# Minibinder designs against an HPF/RaiA family protein

Target, an HPF/RaiA family ribosome-associated protein from a Gemmatimonadota bacterium: MIPTRITAHGCEISSTVRTQAEGLAQRWPRFDPAVMEVSFVFGMEGRDHTSEAIVSRRRRQAVVASGQGPDFRVALDDLDCHMRRILRKDRQKRKDYRNS

Starting minibinder, 88 residues: PIFSFEEQVDILLAVVLAAGGDWNKAARELQKILAPVEDEELREGYFKTLITVAIRVNRRVKKEGITEREGIRKAIREILEKFLRDSQ

Modelled complex:
Amino acid sequence: MIPTRITAHGCEISSTVRTQAEGLAQRWPRFDPAVMEVSFVFGMEGRDHTSEAIVSRRRRQAVVASGQGPDFRVALDDLDCHMRRILRKDRQKRKDYRNS
Amino acid sequence: PIFSFEEQVDILLAVVLAAGGDWNKAARELQKILAPVEDEELREGYFKTLITVAIRVNRRVKKEGITEREGIRKAIREILEKFLRDSQ
Repeated sequence: MIPTRITAHGCEISSTVRTQAEGLAQRWPRFDPAVMEVSFVFGMEGRDHTSEAIVSRRRRQAVVASGQGPDFRVALDDLDCHMRRILRKDRQKRKDYRNS
Repeated sequence: PIFSFEEQVDILLAVVLAAGGDWNKAARELQKILAPVEDEELREGYFKTLITVAIRVNRRVKKEGITEREGIRKAIREILEKFLRDSQ
């Protein structure tokens, strides 16, 4: 299990949102096995719901992504999309270096 | 080893300007700045706070079309102050 930390600033998050975030943290290592810990920060900007994730990795630099939406479920889906893209690009970059 | 509010504003300005919206680059720059903070828990706390505020600043300045340094600094002050206030 990947240790997952969740912080809310100026808002409250439901157990459903918390479970969704924890689920993301357990799936992201499929894209990068070096993932060691995930921290989520939730917030509000007006009516926009925001989420940020900080992914700590073994012997690699942390990865950061964000998402937003009309509720925290959509904000997390948006975050997941961005995070997966970053992790995939980072993996391809490592493969290209090794093959050169 | 503790950064004042104004020092955090200066750090955030440098990070936002250097990153240009690339949050991996922003994280790299921020980690370099925070490297002298020897207490790991304190360093991680600063990293989480400052990277989160930087992302929110970038979102605000893009939405409002703010491109000038002093406008970005003003957005930083507002967002950082609110973030710290909301942190209990």

The site lies mainly on the target's β-strands, where nonpolar V41, I54 and V64 sit among polar residues such as H9, S39, E45 and E52. Binder helix 3 makes most of the starting contacts, while helix 2 reaches target Q61 and helix 4 reaches target H9. All structures and binding effects here come from computation, not experiment.

Each design makes a replacement in the binder and is compared with the current lead, initially the starting sequence.

## 1. Design R59E

R59, in binder helix 3, rests against target T50 and hydrogen-bonds to target Q68. If R59E is tested, it should come out behind the current lead. The glutamate only grazes Q68. It is shorter than arginine and brings negative charge toward target E45 and E52, either of which could explain the setback.

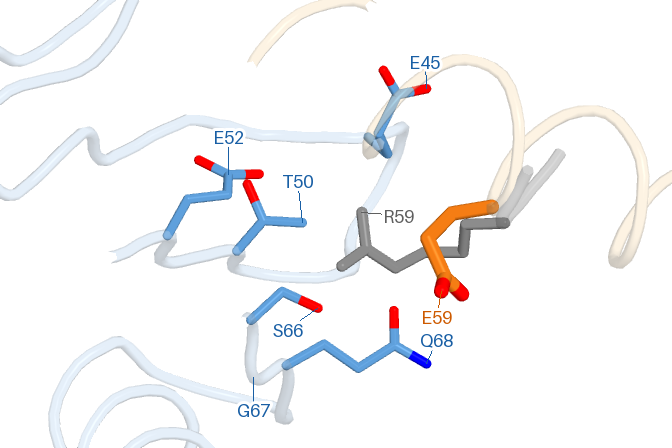
R59E near target E45, T50, E52 and Q68, with the old side chain in gray, the new one in orange and target residues in blue. Dashes in these pictures mark polar contacts in a single prediction; the discussion ignores those that don't recur across predictions.

## 2. Design T52D

Binder T52, also in helix 3, lies against target V41 and E52. The modeling suggests that T52D greatly loosens binding relative to the current lead. No reliable binding pose emerges. A carboxylate is probably costly here, sheltered from water by a valine and close to another acid.

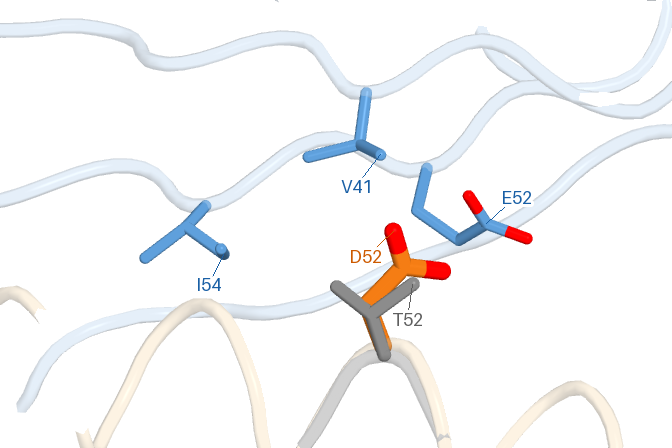
T52D laid onto the earlier design's pose, with target V41, E52 and I54.

## 3. Design Q31I

Q31, in binder helix 2, hydrogen-bonds to target Q61. With Q31I, the predicted verdict for binding is essentially no change. Isoleucine leans on Q61 instead, and binder K48 loses its packing against target S39. The hydrogen bond appears replaceable, but the exchange gains nothing and Q31 stays.

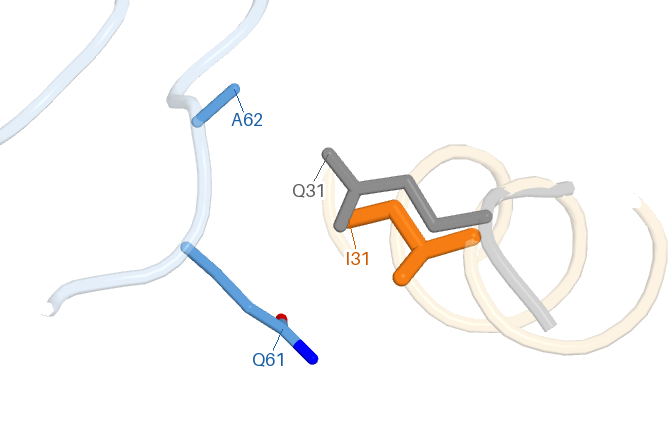
Q31I beside target Q61 and A62.

## 4. Design F47D

F47, in binder helix 3, covers target I54 and V64. If F47D is tested, it should fall far behind the current lead. The complex can no longer be modeled with confidence. Aspartate likely both removes a broad hydrophobic surface and puts a charge against side chains that cannot compensate for it.

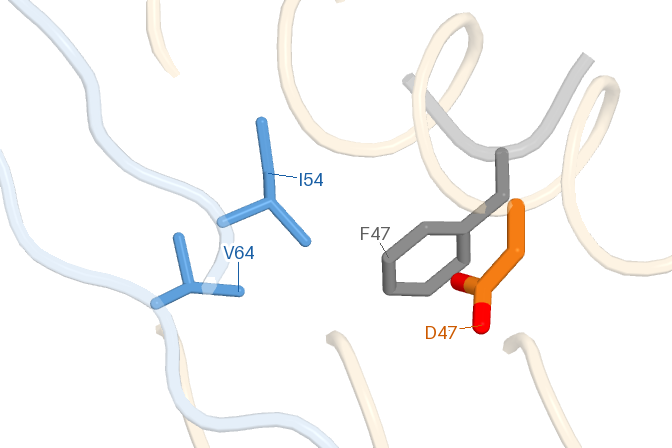
F47D with target I54 and V64.

## 5. Design I51K

Binder I51 sits one helical turn from F47 and touches the same target residues, I54 and V64. Modeling suggests that I51K binds much more weakly than the current lead. The variant has no dependable pose. This nonpolar patch probably needs a closely fitting partner, and lysine is long, flexible and charged.

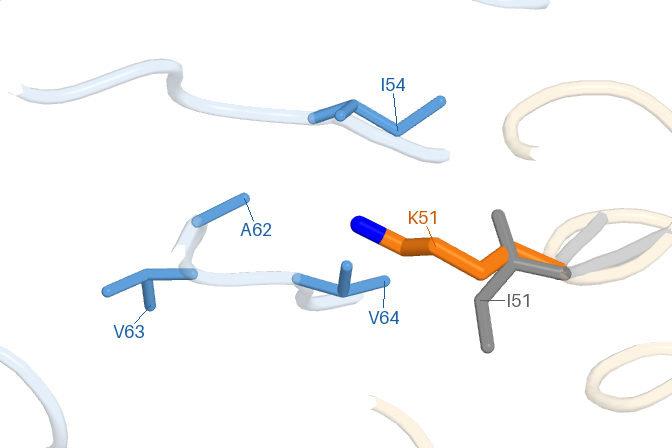
I51K laid onto the earlier design's pose, with target I54, A62, V63 and V64.

## 6. Design T52N

This replacement exchanges binder T52, which contacts target V41 and E52, for a neutral amide. If T52N is introduced, the expected result is impaired binding. Asparagine keeps the V41 contact but loses the one with target E52. The penalty is milder than with aspartate, which suggests that added polarity is unwelcome here and negative charge especially so.

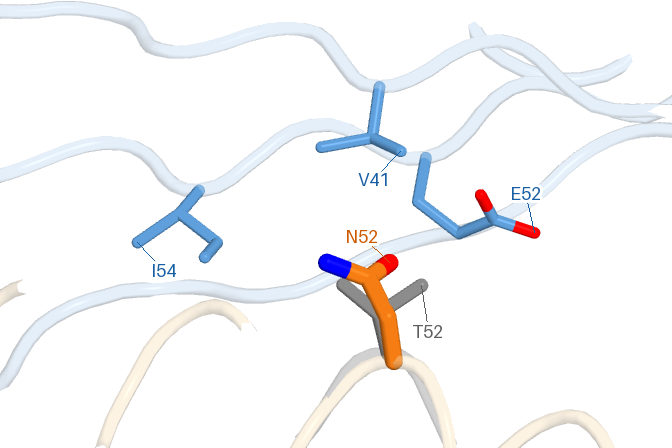
T52N among target V41, E52 and I54.

## 7. Design F47Y

Tyrosine adds a hydroxyl to the ring that binder F47 lays on target I54 and V64. If tested, F47Y should trail the current lead by a wide margin. Again, no trustworthy pose is found. The hydroxyl may lack room or a hydrogen-bond partner. Together with F47D, this points to a need for a wholly nonpolar side chain.

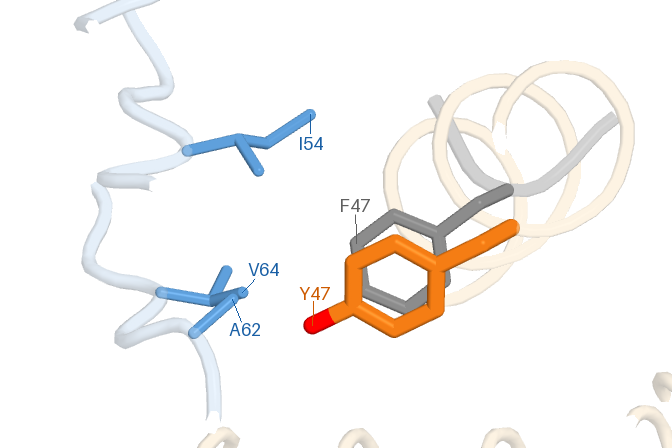
F47Y with target I54, A62 and V64.

## 8. Design I51L

Leucine rearranges the branching of binder I51, which meets target I54 and V64, without changing its size. The modeled complex suggests that I51L loosens binding compared with the current lead. Leucine still touches both residues, but binder F47 loses target I54, binder T52 loses target E52, and binder D86 loses target H9. The different shape seems to shift how the whole binder sits.

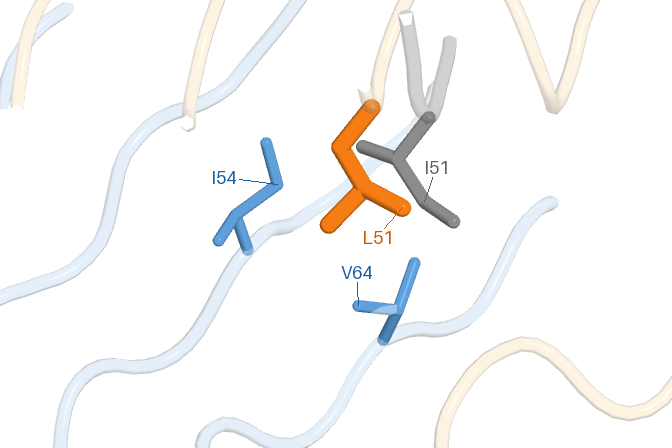
I51L against target I54 and V64.

## 9. Design R56V

R56, in binder helix 3, forms a salt bridge with target E52. With R56V, the predicted verdict is weaker binding. Valine makes no lasting target contact, and binder K48 also moves away from target R5 and S39. Losing the charge pair is the likeliest cause, since a short, neutral side chain cannot stand in for arginine.

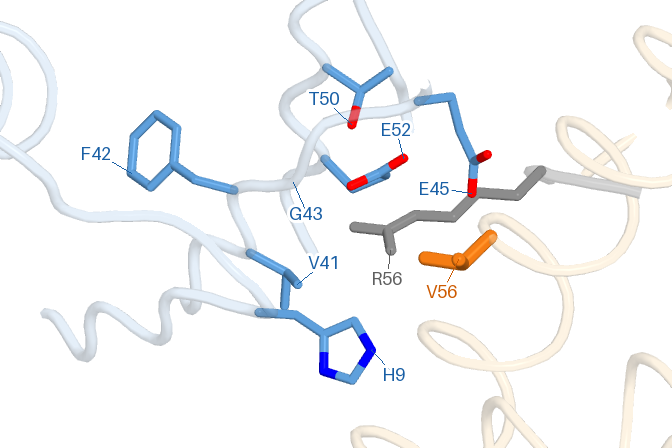
R56V with nearby target residues including V41, E45, T50 and E52.

## 10. Design K48W

K48, in binder helix 3, hydrogen-bonds to target S39 and packs against S39 and I54, close to the positive charge of target R5. If K48W is tested, it should finish well behind the current lead. No convincing pose remains. Any relief from charge repulsion is probably outweighed by fitting a bulky, rigid ring where a slender chain lay.

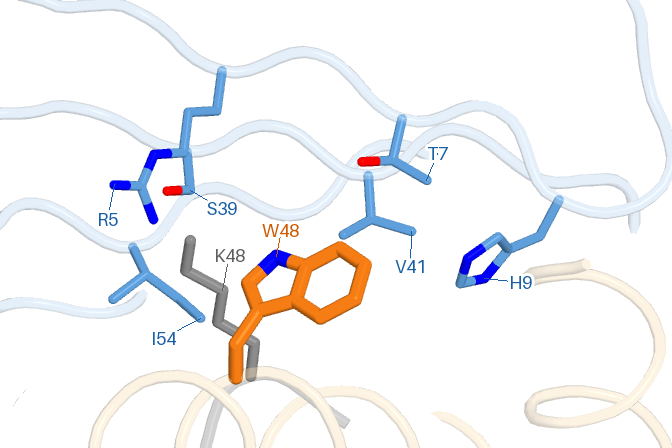
K48W near target R5, S39, V41 and I54.

## 11. Design I51M

Here an unbranched, flexible side chain replaces binder I51 over target I54 and V64. The model suggests that I51M weakens binding relative to the current lead. Methionine only brushes these residues. Farther away, binder R59, R60 and S87 lose their contacts with target T50, E45 and H9, respectively. The three replacements at this position suggest that isoleucine's shape matters as well as its hydrophobicity.

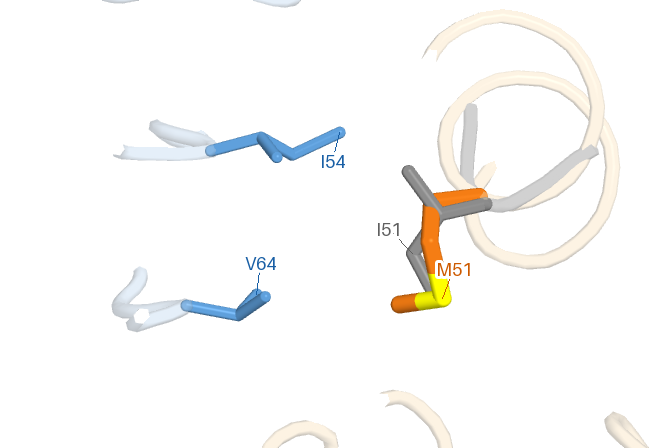
I51M with target I54 and V64, the old binder laid onto the new pose.

## 12. Design I55Y

I55, in binder helix 3, rests on target E52. If I55Y is introduced, binding is expected to be severely impaired. The prediction gives no secure placement for the binder. Tyrosine may simply be too large for the space between this helix and the target's strands.

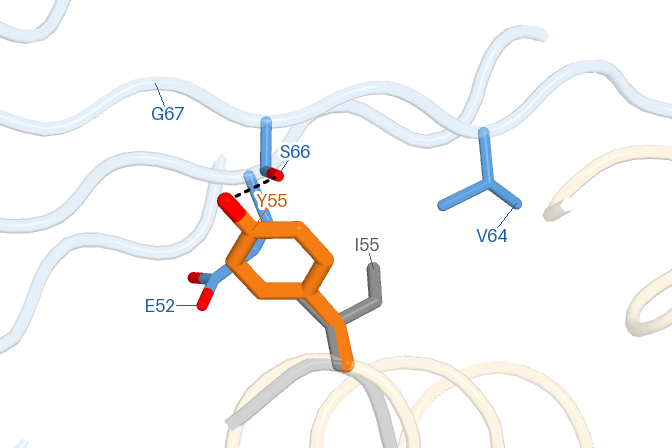
I55Y near target E52, V64, S66 and G67.

## 13. Design S87D

S87, near the end of binder helix 4, hydrogen-bonds to target H9. If tested, S87D should come out about level with the current lead. Aspartate holds no steady contact with the target, so this peripheral hydrogen bond seems to contribute little. The lead keeps S87.

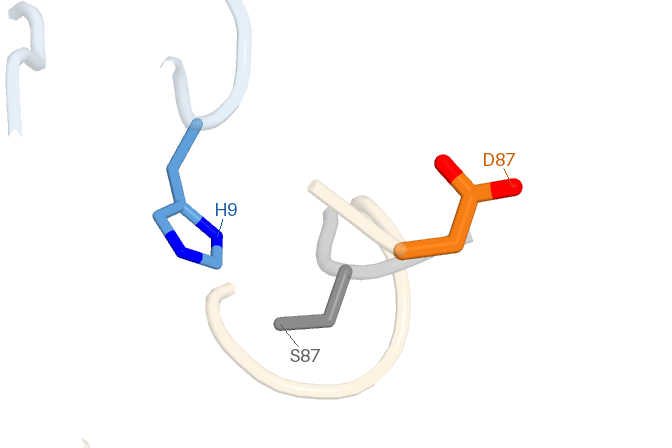
S87D near target H9.

## 14. Design T52V

Valine swaps a methyl group for the hydroxyl of binder T52, which sits against target V41 and E52. The modeled complex suggests that T52V tightens binding greatly over the current lead. Valine touches the same residues, so the contacts alone do not explain the gain. It plausibly keeps threonine's branched shape while avoiding the cost of burying a hydroxyl, consistent with the poorer results for asparagine and aspartate. T52V is carried forward as the new lead.

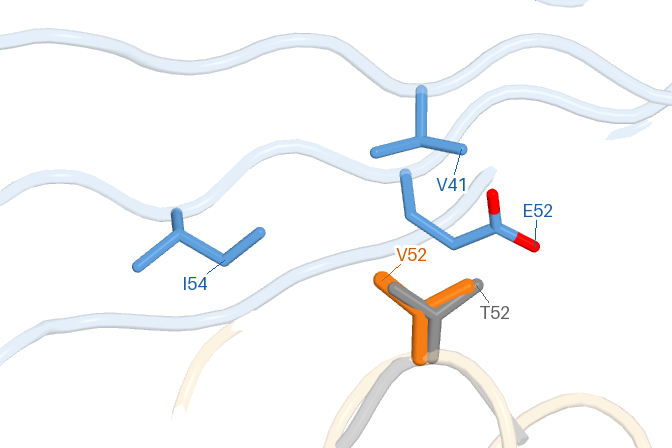
T52V among target V41, E52 and I54.

## 15. Design I79V

I79, in binder helix 4, has no persistent contact with the target. When I79V is introduced into the current lead, the predicted verdict is little change. Valine also stays clear of the target, although binder W23 loses a contact it makes with target V64 in the lead. A small trim away from the interface appears tolerable, and it is not kept.

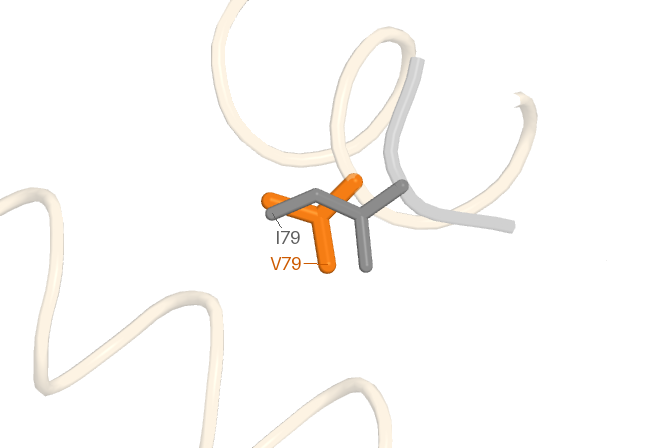
I79V, with no target residue close enough to be drawn.

## 16. Design P1G

P1 begins the binder chain in a loop and does not engage the target. If P1G is tested, it should roughly match the current lead. Glycine makes no steady contact either, and extra flexibility at this terminus probably has little bearing on the interface. P1 is retained.

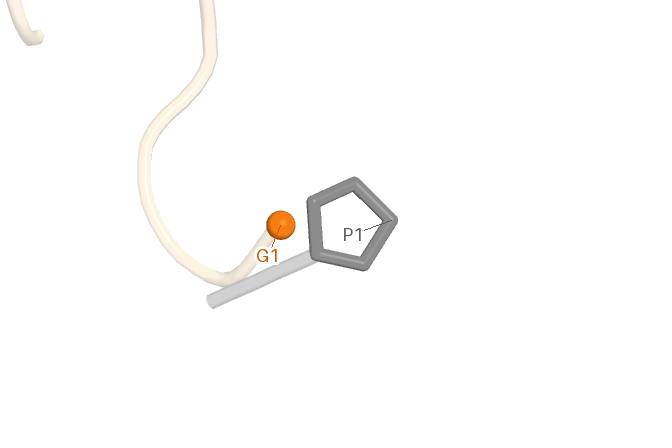
P1G, with no target residue near enough to show.

## 17. Design N24V

N24, in binder helix 2, makes a backbone hydrogen bond to target Q61. Modeling suggests that N24V leaves binding about the same as in the current lead. The bond survives, as a main-chain interaction can when the side chain changes. Binder W23 and R28 lose their packing on target V64 and Q61, respectively, at no evident cost. N24 stays.

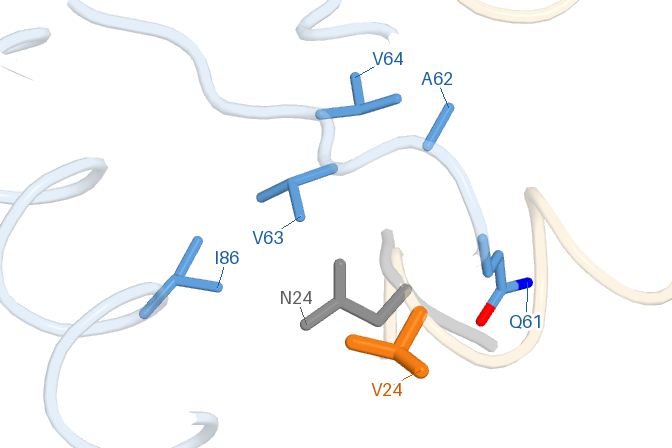
N24V near target Q61, A62, V63, V64 and I86.

## 18. Design W23D

W23, in binder helix 2, packs against target V64. If W23D is introduced, the predicted verdict is improved binding over the current lead. Aspartate only skims target V64 and S66, but binder A27 and I55 now settle onto V64, while binder K48 loses its packing on target S39. Removing the large ring may let the helices seat more closely, so the benefit need not come from the new charge. W23D is carried forward.

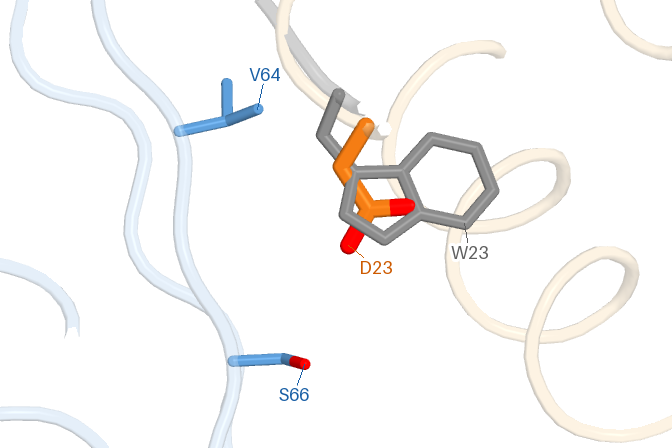
W23D beside target V64 and S66.

## The resulting binder

The best design overall is W23D/T52V. It is predicted to bind far better than the starting binder, and its interface is modeled with confidence.

Final sequence: PIFSFEEQVDILLAVVLAAGGDDNKAARELQKILAPVEDEELREGYFKTLIVVAIRVNRRVKKEGITEREGIRKAIREILEKFLRDSQ

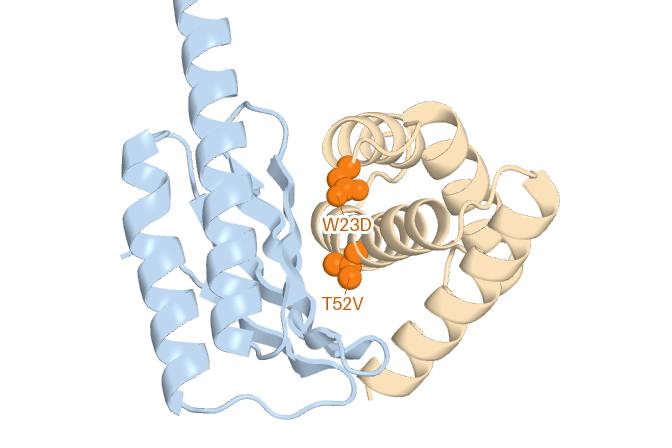
The whole final complex, with the target in pale blue, the binder in pale orange and the side chains that differ from the start as orange spheres.

## What this target wants from a binder

The predictions favor a close, nonpolar fit between binder helix 3 and the target's strands. Binder F47 and I51 cover the patch around target I54 and V64, and even conservative replacements fare worse. Binder position 52 does best with a small, branched, nonpolar side chain against target V41. Binder I55, lying on target E52 and V64, appears to need a similarly compact one.

Around this core, the models favor long, positively charged side chains. In the final complex, binder R56 pairs with target E52 and binder R59 with target E45. Binder K48 pairs with target E37 and hydrogen-bonds to target S39.

The margins look more forgiving. The side-chain hydrogen bonds from binder Q31 and S87 can each be given up with little predicted effect. At binder position 23, aspartate is favored over tryptophan, apparently because it lets other residues reach target V64.

The changes to avoid, according to these predictions, are added polarity or charge at binder positions 47, 51 and 52, reshaping I51, large aromatic rings at 48 and 55, and giving up the arginines at 56 and 59.